# Editing an antibody Fv against CsgC

The target was the curli assembly protein CsgC from Salmonella arizonae.

Target sequence: ALSNQITFITTQQGDIYTVIPQVILSEPCVCQVQILSVRNGTWGQSHTQQKQTLSLPANQPIELSRLSVNISSEDSVKIILTVSNGQSLHLSQQWPSSAR

Starting Fv, numbered sequentially along each chain: VH: EVQLVQSGAEVKKPGESLKISCKGSGYSFTNSLVGWVRQMPGKGLEWMGLIYPKKSLTEYSPSFQGQVTISADKSITTAYLQWSSLKASDTAMYYCARKNRKSRPPFDSWGQGTLVTVSS VL: DIVMTQTPLSSPVTLGQPASISCRSSQSPRHIVLFGGASWLQQRPGQPPRLLIYENFNRFSGVPDRFSGSGAGTDFTLKISRVEAEDVGVYYCMQQDGARYTFGGGTKVEIK

This is the structural model for those sequences.
Amino acid sequence: ALSNQITFITTQQGDIYTVIPQVILSEPCVCQVQILSVRNGTWGQSHTQQKQTLSLPANQPIELSRLSVNISSEDSVKIILTVSNGQSLHLSQQWPSSAR
Amino acid sequence: EVQLVQSGAEVKKPGESLKISCKGSGYSFTNSLVGWVRQMPGKGLEWMGLIYPKKSLTEYSPSFQGQVTISADKSITTAYLQWSSLKASDTAMYYCARKNRKSRPPFDSWGQGTLVTVSS
Amino acid sequence: DIVMTQTPLSSPVTLGQPASISCRSSQSPRHIVLFGGASWLQQRPGQPPRLLIYENFNRFSGVPDRFSGSGAGTDFTLKISRVEAEDVGVYYCMQQDGARYTFGGGTKVEIK
């Protein structure tokens, strides 16, 4: 059985990454989806935040917005996706997924 | 208190060289970026480029690449914008601005501006 | 590479009434490249620019709460809930792409 989760499908062409978040929920949700994007690098720290409300069905993977990010070797990038119904459901996942 | 103090107004003739300055105080100069912005009379803001003084790295807007030189002297916390040969079309107000590399706000401190007038 | 298209070019507003300024980035509609977001600058007559809003909706220190920003994808908005006489000036949106910054063309806010 699938639990509530967020996963990321990633493809890369050169320094450009296409990141497609997917969410699977055990119950339907009118949820707030938040994307926080953070870059640290030569040219400083940058943050961007987006929020939207989505009606998400249960028991199937749902693709969320496609994200295009340009990452040079001197930069680090983190994208944090949050899905919440304002009550008991709160999912959060980071891309890239490794926290080393 | 972060301050950026620019050099005074300049009146020049076409073909002359010019170097204007932006002296910073009240912050870590080497942990900051300094950008330059042109505003021609009655017009909007134009991004010229920036410098990261710690590593002596510059990036220019394509419109200004090869037209100006951006530099800095860390020992006196000063950034510079210079022309080797001024043109009448360089008449404008020039602003410097500072971004702290380790914080979220972008250019949060601005110099008072340097008016450059180039006429024959 | 990024072009910021700002509308309107001029916004005459009655004192105490709201103003709304829009900015659109030339990025592809299919892609959202969000690092740095949109920022908003105010330039009062005869003065240097001043930061108002960064990262789409964060007010910079000392900026009155009648200023608010929003943004989604490539569309960004600055709102002034009740325009005061001191709000006269030109407003610019700004977006970052790496080391490069781009300004919108500006919107002049004036009292009619």

All structures and changes in binding described here were predicted by computation, not observed in experiments.

## 1. Light-chain position 34

The edit L to V at light-chain position 34, in CDR-L1, improved the modelled interface and gave the new running best. Leucine had rested against target S37. Valine kept the backbone hydrogen bond to target T48, but packed on L67 and paired its backbone with S68. Nearby, light-chain R30 gained a backbone bond to target R66. Valine favors extended conformations, which may have helped the loop lie along the target strand.

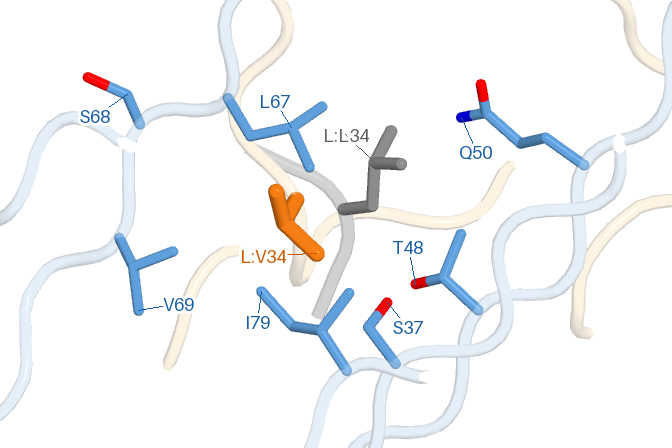
Light-chain L to V at position 34 near target S37, T48, L67 and S68, with the old side chain gray, the new one orange and the target blue. The close-ups each come from a single predicted structure, whose polar contacts are dashed; only those that persist from model to model count as bonds in the text.

## 2. Light-chain positions 30, 37 and 55

This trial combined light-chain R to D at position 30, G to S at 37 and E to H at 55. It was predicted to be damaging and was discarded. D30 lost the backbone pairing with target R66. In CDR-L2, H55 still touched target H47 but lacked glutamate's hydrogen bond to its backbone. New bonds from light-chain S37 to that backbone apparently did not compensate.

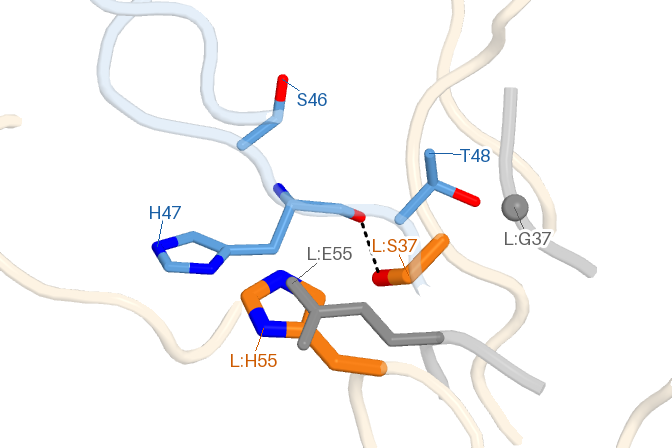
Light-chain E to H at position 55 and G to S at 37, with target S46, H47 and T48.

## 3. Heavy-chain position 101, light-chain positions 31 and 55

With heavy-chain R to N at position 101, and light-chain H to Y at 31 and E to Q at 55, the modelled interface deteriorated sharply. In the running best, R101 of CDR-H3 bonded to the backbone of target G41 and T42, H31 to target S68, and E55 to the backbone of target H47. The variant could not be placed reliably, so the cause remained unknown.

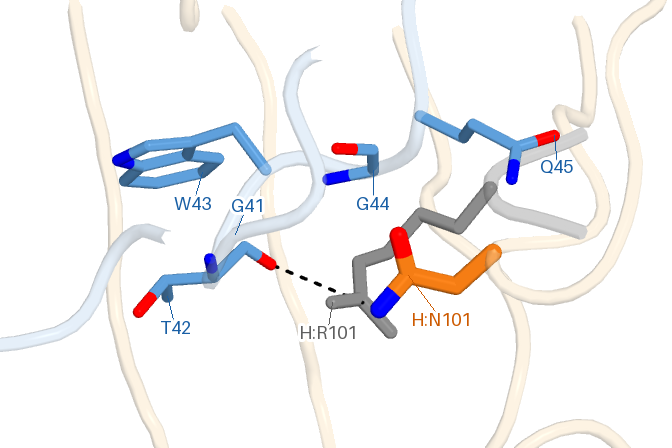
Heavy-chain R to N at position 101, beside target G41 through Q45.

## 4. Light-chain positions 31, 32 and 35

The light-chain edits H to D at position 31, I to L at 32 and F to I at 35 were together predicted to be advantageous and were carried forward. Phenylalanine had spread across target S37, V38, R39, V69 and V77. Isoleucine packed on S37, L67, V69 and I79, with backbone hydrogen bonds to S37, T48 and S68. Its compact, branched side chain may have let the main chain approach more closely, although its effect was not isolated. Light-chain L32 lay against target R66 and S68, while D31 only grazed R66.

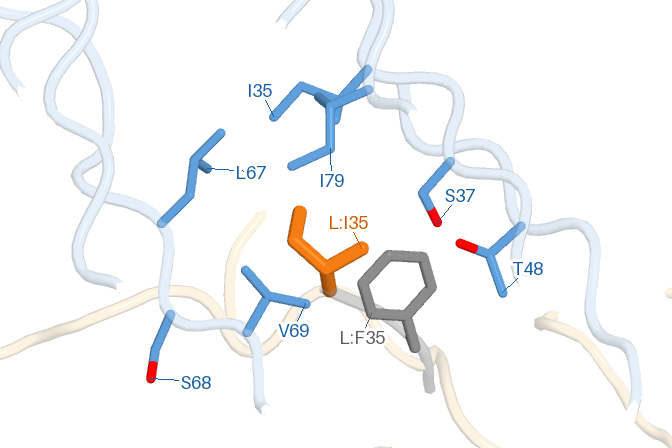
Light-chain F to I at position 35, among target S37, L67, V69 and I79.

## 5. Light-chain positions 32, 57 and 98

Next came light-chain L to S at position 32, F to A at 57 and G to F at 98. The modelled interface improved, and this became the running best. In CDR-L3, F98 packed against target R39, W43, N70, S72 and D75, plausibly filling space that glycine had left empty. S32 hydrogen-bonded to the backbone of target S68, while A57 gave up only a marginal contact with target Q49. In this design, light-chain D31 also formed a salt bridge with target R39.

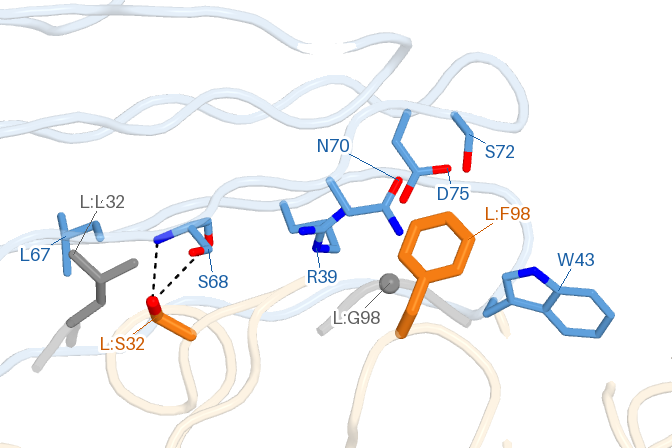
Light-chain G to F at position 98 and L to S at 32, with target R39, W43, S68 and N70.

## 6. Light-chain positions 32, 35 and 98

Changing light-chain S to I at position 32, I to F at 35 and F to G at 98 was predicted to be severely damaging. I32 lacked serine's bonds to target S68, and G98 only brushed target W43. F35 touched more target residues than isoleucine had, but lost the backbone bond to T48. Broader packing there apparently could not offset the combined losses.

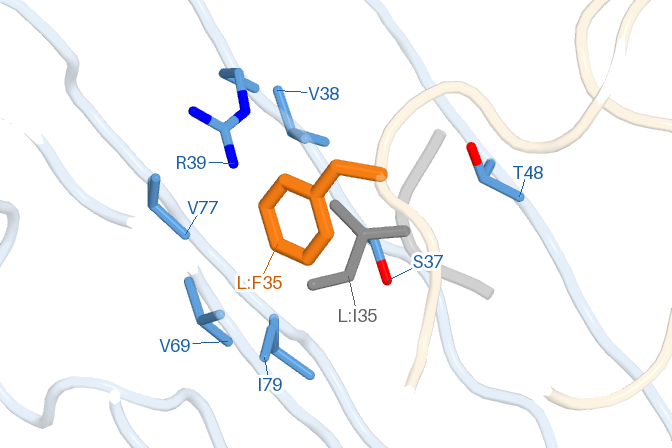
Light-chain I to F at position 35, among target S37, V38, R39, V69 and V77.

## 7. Heavy-chain position 52

Y to H at heavy-chain position 52, in CDR-H2, was predicted to be tolerated, and the running best stayed in place. Either ring packed on target T42 and W43, suggesting that a smaller aromatic sufficed. Heavy-chain R101 lost its bonds to the backbone of target G41 and T42 without evident cost.

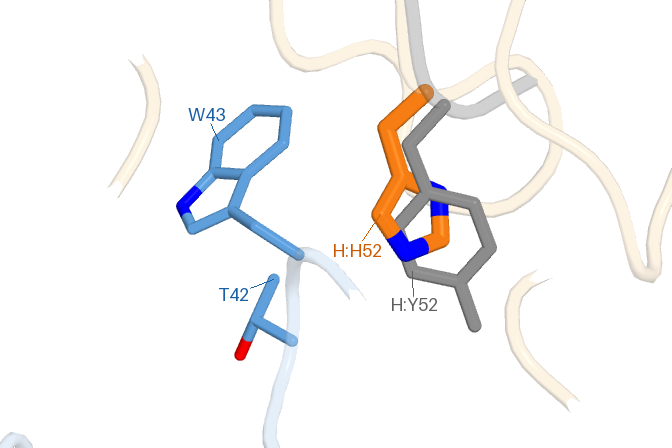
Heavy-chain Y to H at position 52, beside target T42 and W43.

## 8. Light-chain positions 30, 35 and 98

After light-chain R to L at position 30, I to F at 35 and F to G at 98, the modelled interface deteriorated greatly. The binder shifted, and L30 lost arginine's packing on target I16 and backbone pairing with N70. The aromatic packing at position 98 vanished, as did the salt bridge from light-chain D31 to target R39. F35 kept its bond to target T48 this time, so that bond alone seemed insufficient.

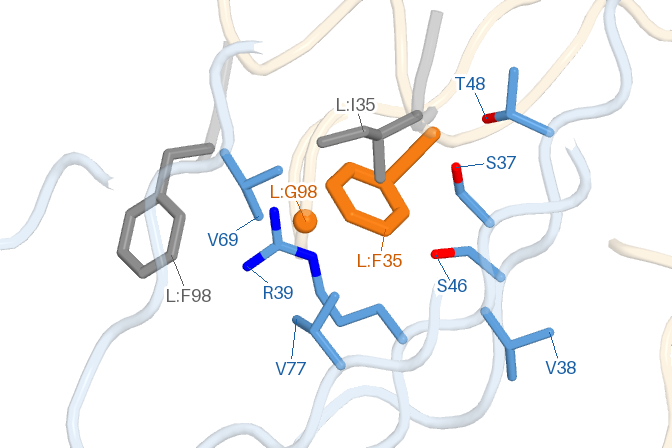
Light-chain I to F at position 35 and F to G at 98, with target S37, R39, T48 and V69.

## 9. Light-chain positions 31, 34 and 98

Light-chain D to H at position 31, V to L at 34 and F to G at 98 were predicted to be damaging as a set. H31 lost the salt bridge to target R39, and G98 left that area almost untouched. Valine had nestled against target I35, Q50 and L67, whereas the longer leucine made only glancing contacts. Any of these losses could have contributed.

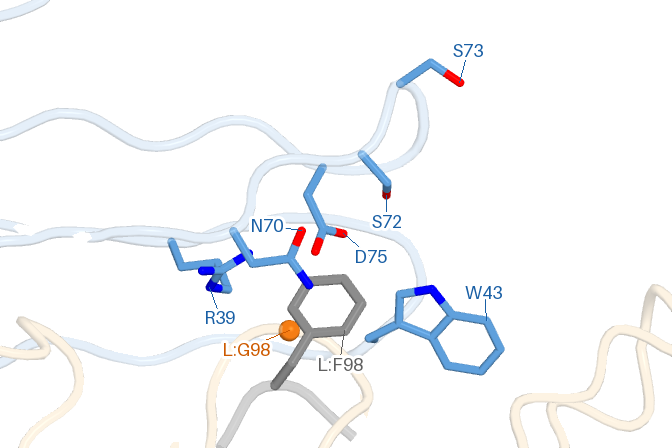
Light-chain F to G at position 98, near target R39, W43, N70 and D75.

## 10. Light-chain position 30

The single edit R to W at light-chain position 30 made the modelled interface deteriorate markedly. Tryptophan left target I16 and N70 for a patch comprising target V33, I35, Q52, S65 and L81. Meanwhile, light-chain D31 lost its links to target R39 and N70. The large ring probably gained its own contacts by pulling the loop out of register.

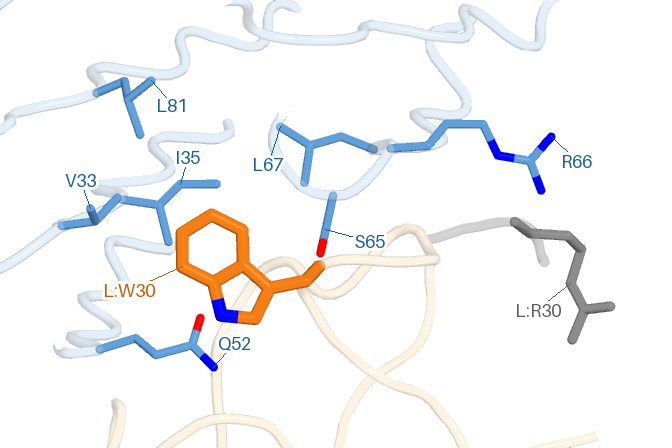
Light-chain R to W at position 30 near target V33, I35, Q52 and L81, with the old binder laid onto the new pose.

## 11. Heavy-chain position 101

R to K at heavy-chain position 101 was predicted to be highly damaging. Lysine retained the charge, the packing on target T42 and the bond to G41, but not the bond to T42. That loss explained little, since it had been tolerated in trial 7. Farther away, light-chain R30 exchanged its backbone bond with target N70 for one with S68. This rearrangement may have mattered, but the contacts did not show why lysine would cause it.

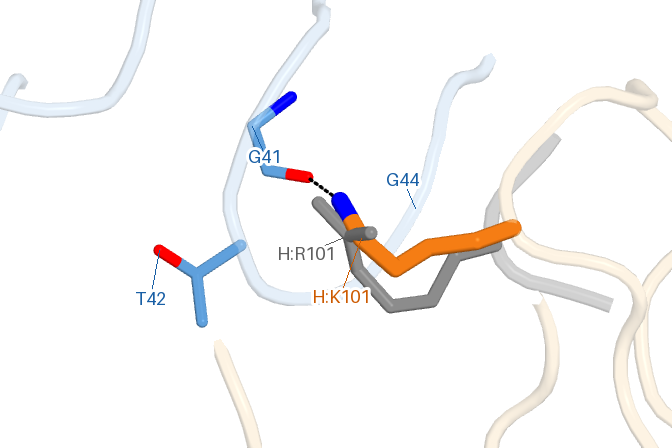
Heavy-chain R to K at position 101, with target G41, T42 and G44.

## 12. Light-chain positions 34, 36 and 56

This trial introduced light-chain V to Y at position 34, G to Q at 36 and N to S at 56. The modelled interface deteriorated steeply. In a shifted pose, Y34 abandoned valine's site for target R39 and S46, Q36 bonded to S46, and S56 lost the bond to the backbone of target Q49. The added bulk may have prevented CDR-L1 from settling as before.

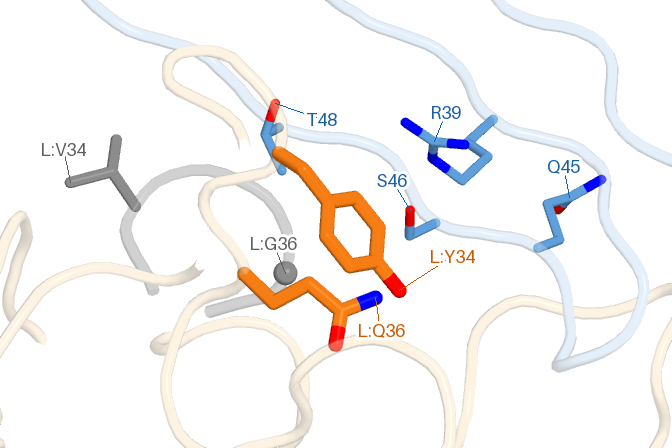
Light-chain V to Y at position 34 and G to Q at 36 near target R39 and S46, with the old binder laid onto the new pose.

## 13. Light-chain positions 31, 32 and 98

Together, light-chain D to L at position 31, S to I at 32 and F to E at 98 were predicted to be very damaging. L31 could not form the salt bridge to target R39. E98 supplied one instead, but lost the packing on target W43 and approached the negative charge of D75, a likely source of repulsion. I32 paired its backbone with target R66 in place of S68.

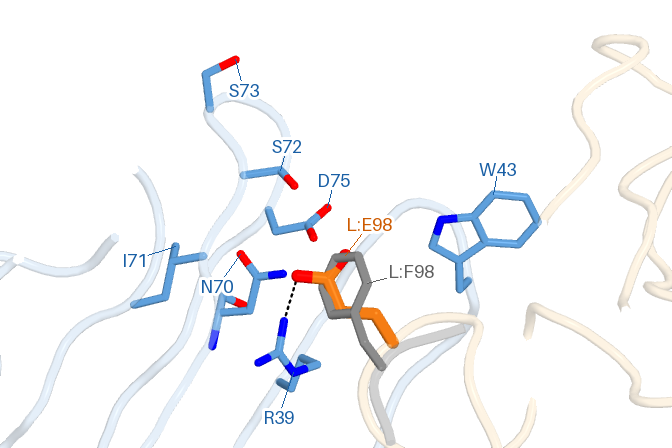
Light-chain F to E at position 98, among target R39, W43, N70 and D75.

## 14. Light-chain positions 30, 31 and 34

Light-chain R to Y at position 30, D to Y at 31 and V to L at 34 brought a large deterioration in the modelled interface. Y31 lay on target L54, I62 and L64, having left aspartate's partners R39 and N70. Y30 and L34 scarcely reached the target, and light-chain S32 lost its pairing with target S68. As in trial 10, new aromatic packing seemed to displace the loop.

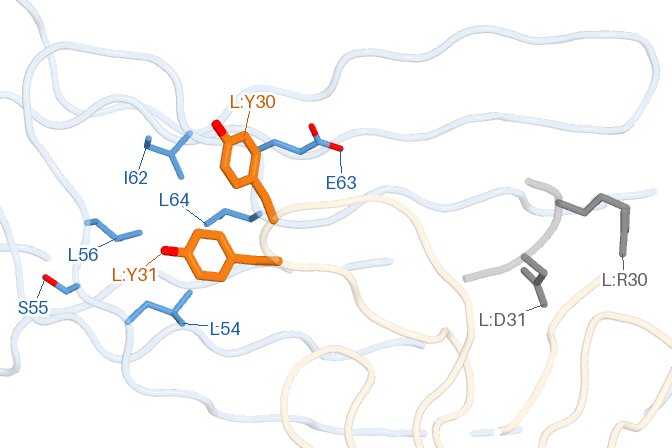
Light-chain D to Y at position 31 and R to Y at 30 near target L54, I62, E63 and L64, with the old binder laid onto the new pose.

## 15. Light-chain positions 29, 32 and 37

The combination of light-chain P to T at position 29, S to W at 32 and G to Y at 37 was predicted to be severely damaging. P29 and S32 had hydrogen-bonded with target S68, and G37 had sat at the edge of target T48. Crowding by the large rings was plausible, but no dependable pose emerged to confirm it.

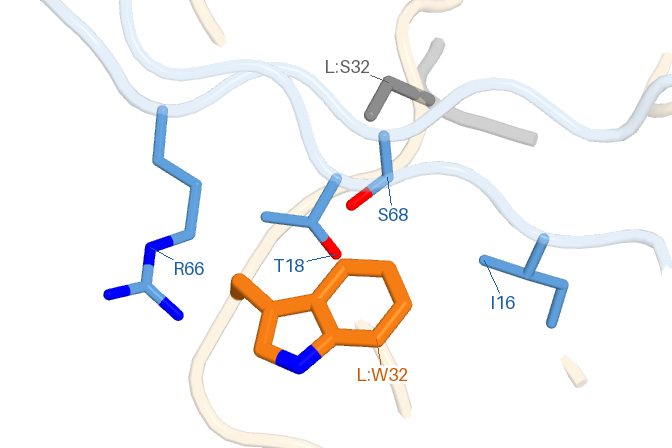
Light-chain S to W at position 32 near target I16, T18, R66 and S68, with the old binder laid onto the new pose.

## 16. Heavy-chain position 101, light-chain positions 31 and 99

Heavy-chain R to H at position 101, with light-chain D to E at 31 and A to V at 99, left the modelled interface about as good as before and was not carried forward. H101 reproduced arginine's bonds to the backbone of target G41 and T42, E31 preserved the salt bridge to target R39, and V99 packed on target W43 as alanine had. Each replacement appeared to supply the chemistry its site needed.

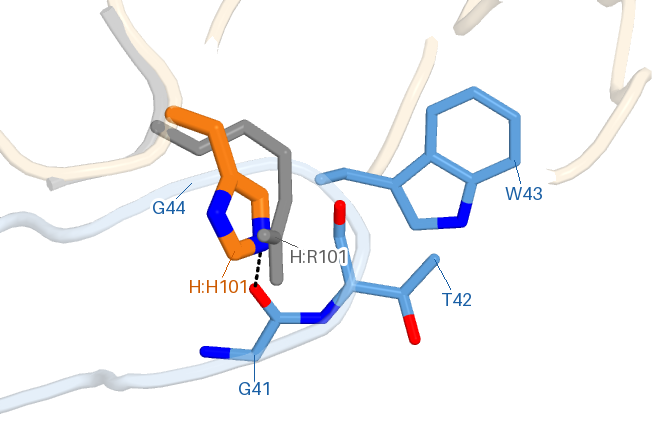
Heavy-chain R to H at position 101, beside target G41 through G44.

## 17. Heavy-chain position 59, light-chain positions 28 and 55

Under heavy-chain E to I at position 59, plus light-chain S to T at 28 and E to H at 55, the modelled interface deteriorated drastically. E59 had packed on target W43, S28 had skimmed target S68, and E55 had lain along target S46 to T48, bonding to the H47 backbone. The new pose was too uncertain to assign blame.

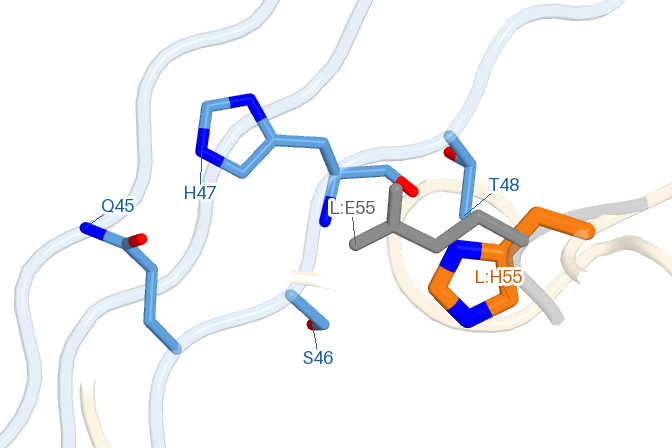
Light-chain E to H at position 55, alongside target Q45 through T48.

## What the predictions favored

The best design came from trial 5 and was predicted to be far better than the start, with a confidently modelled interface. Its changes were all in the light chain: D31, S32, V34, I35, A57 and F98.

Final sequence: VH: EVQLVQSGAEVKKPGESLKISCKGSGYSFTNSLVGWVRQMPGKGLEWMGLIYPKKSLTEYSPSFQGQVTISADKSITTAYLQWSSLKASDTAMYYCARKNRKSRPPFDSWGQGTLVTVSS VL: DIVMTQTPLSSPVTLGQPASISCRSSQSPRDSVVIGGASWLQQRPGQPPRLLIYENANRFSGVPDRFSGSGAGTDFTLKISRVEAEDVGVYYCMQQDFARYTFGGGTKVEIK

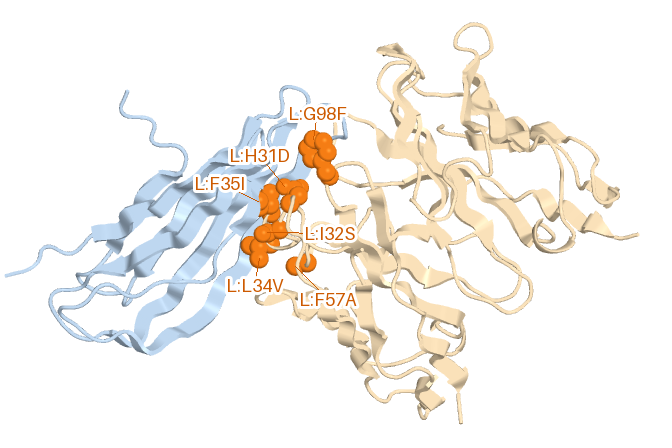
The final complex, with the target pale blue, the binder pale orange and side chains that differ from the start as orange spheres.

The predictions favored a CDR-L1 whose backbone bonded to target T48, S68 and N70. On the light chain, this went with an acidic residue at 31 facing target R39, a small polar serine at 32, and branched hydrophobic residues at 34 and 35. An aromatic ring at light-chain 98 covered the patch between target R39, W43 and D75, and every variant lacking it after trial 5 fared worse. Of the retained edits, only V34 was tested alone.

On the heavy chain, L33, L50, Y52, L57 and E59 surrounded target W43. Histidine was tolerated at 52 and, alongside other edits, at 101, where lysine's result suggested that positive charge was not enough.

The predictions argued against bulky aromatics at light-chain 30 to 32 and 34, an acid at light-chain 98, and replacing light-chain E55, although only W30 was isolated among these. Extra side-chain contacts were generally disfavored when they came at the expense of the loop's alignment along the target strands.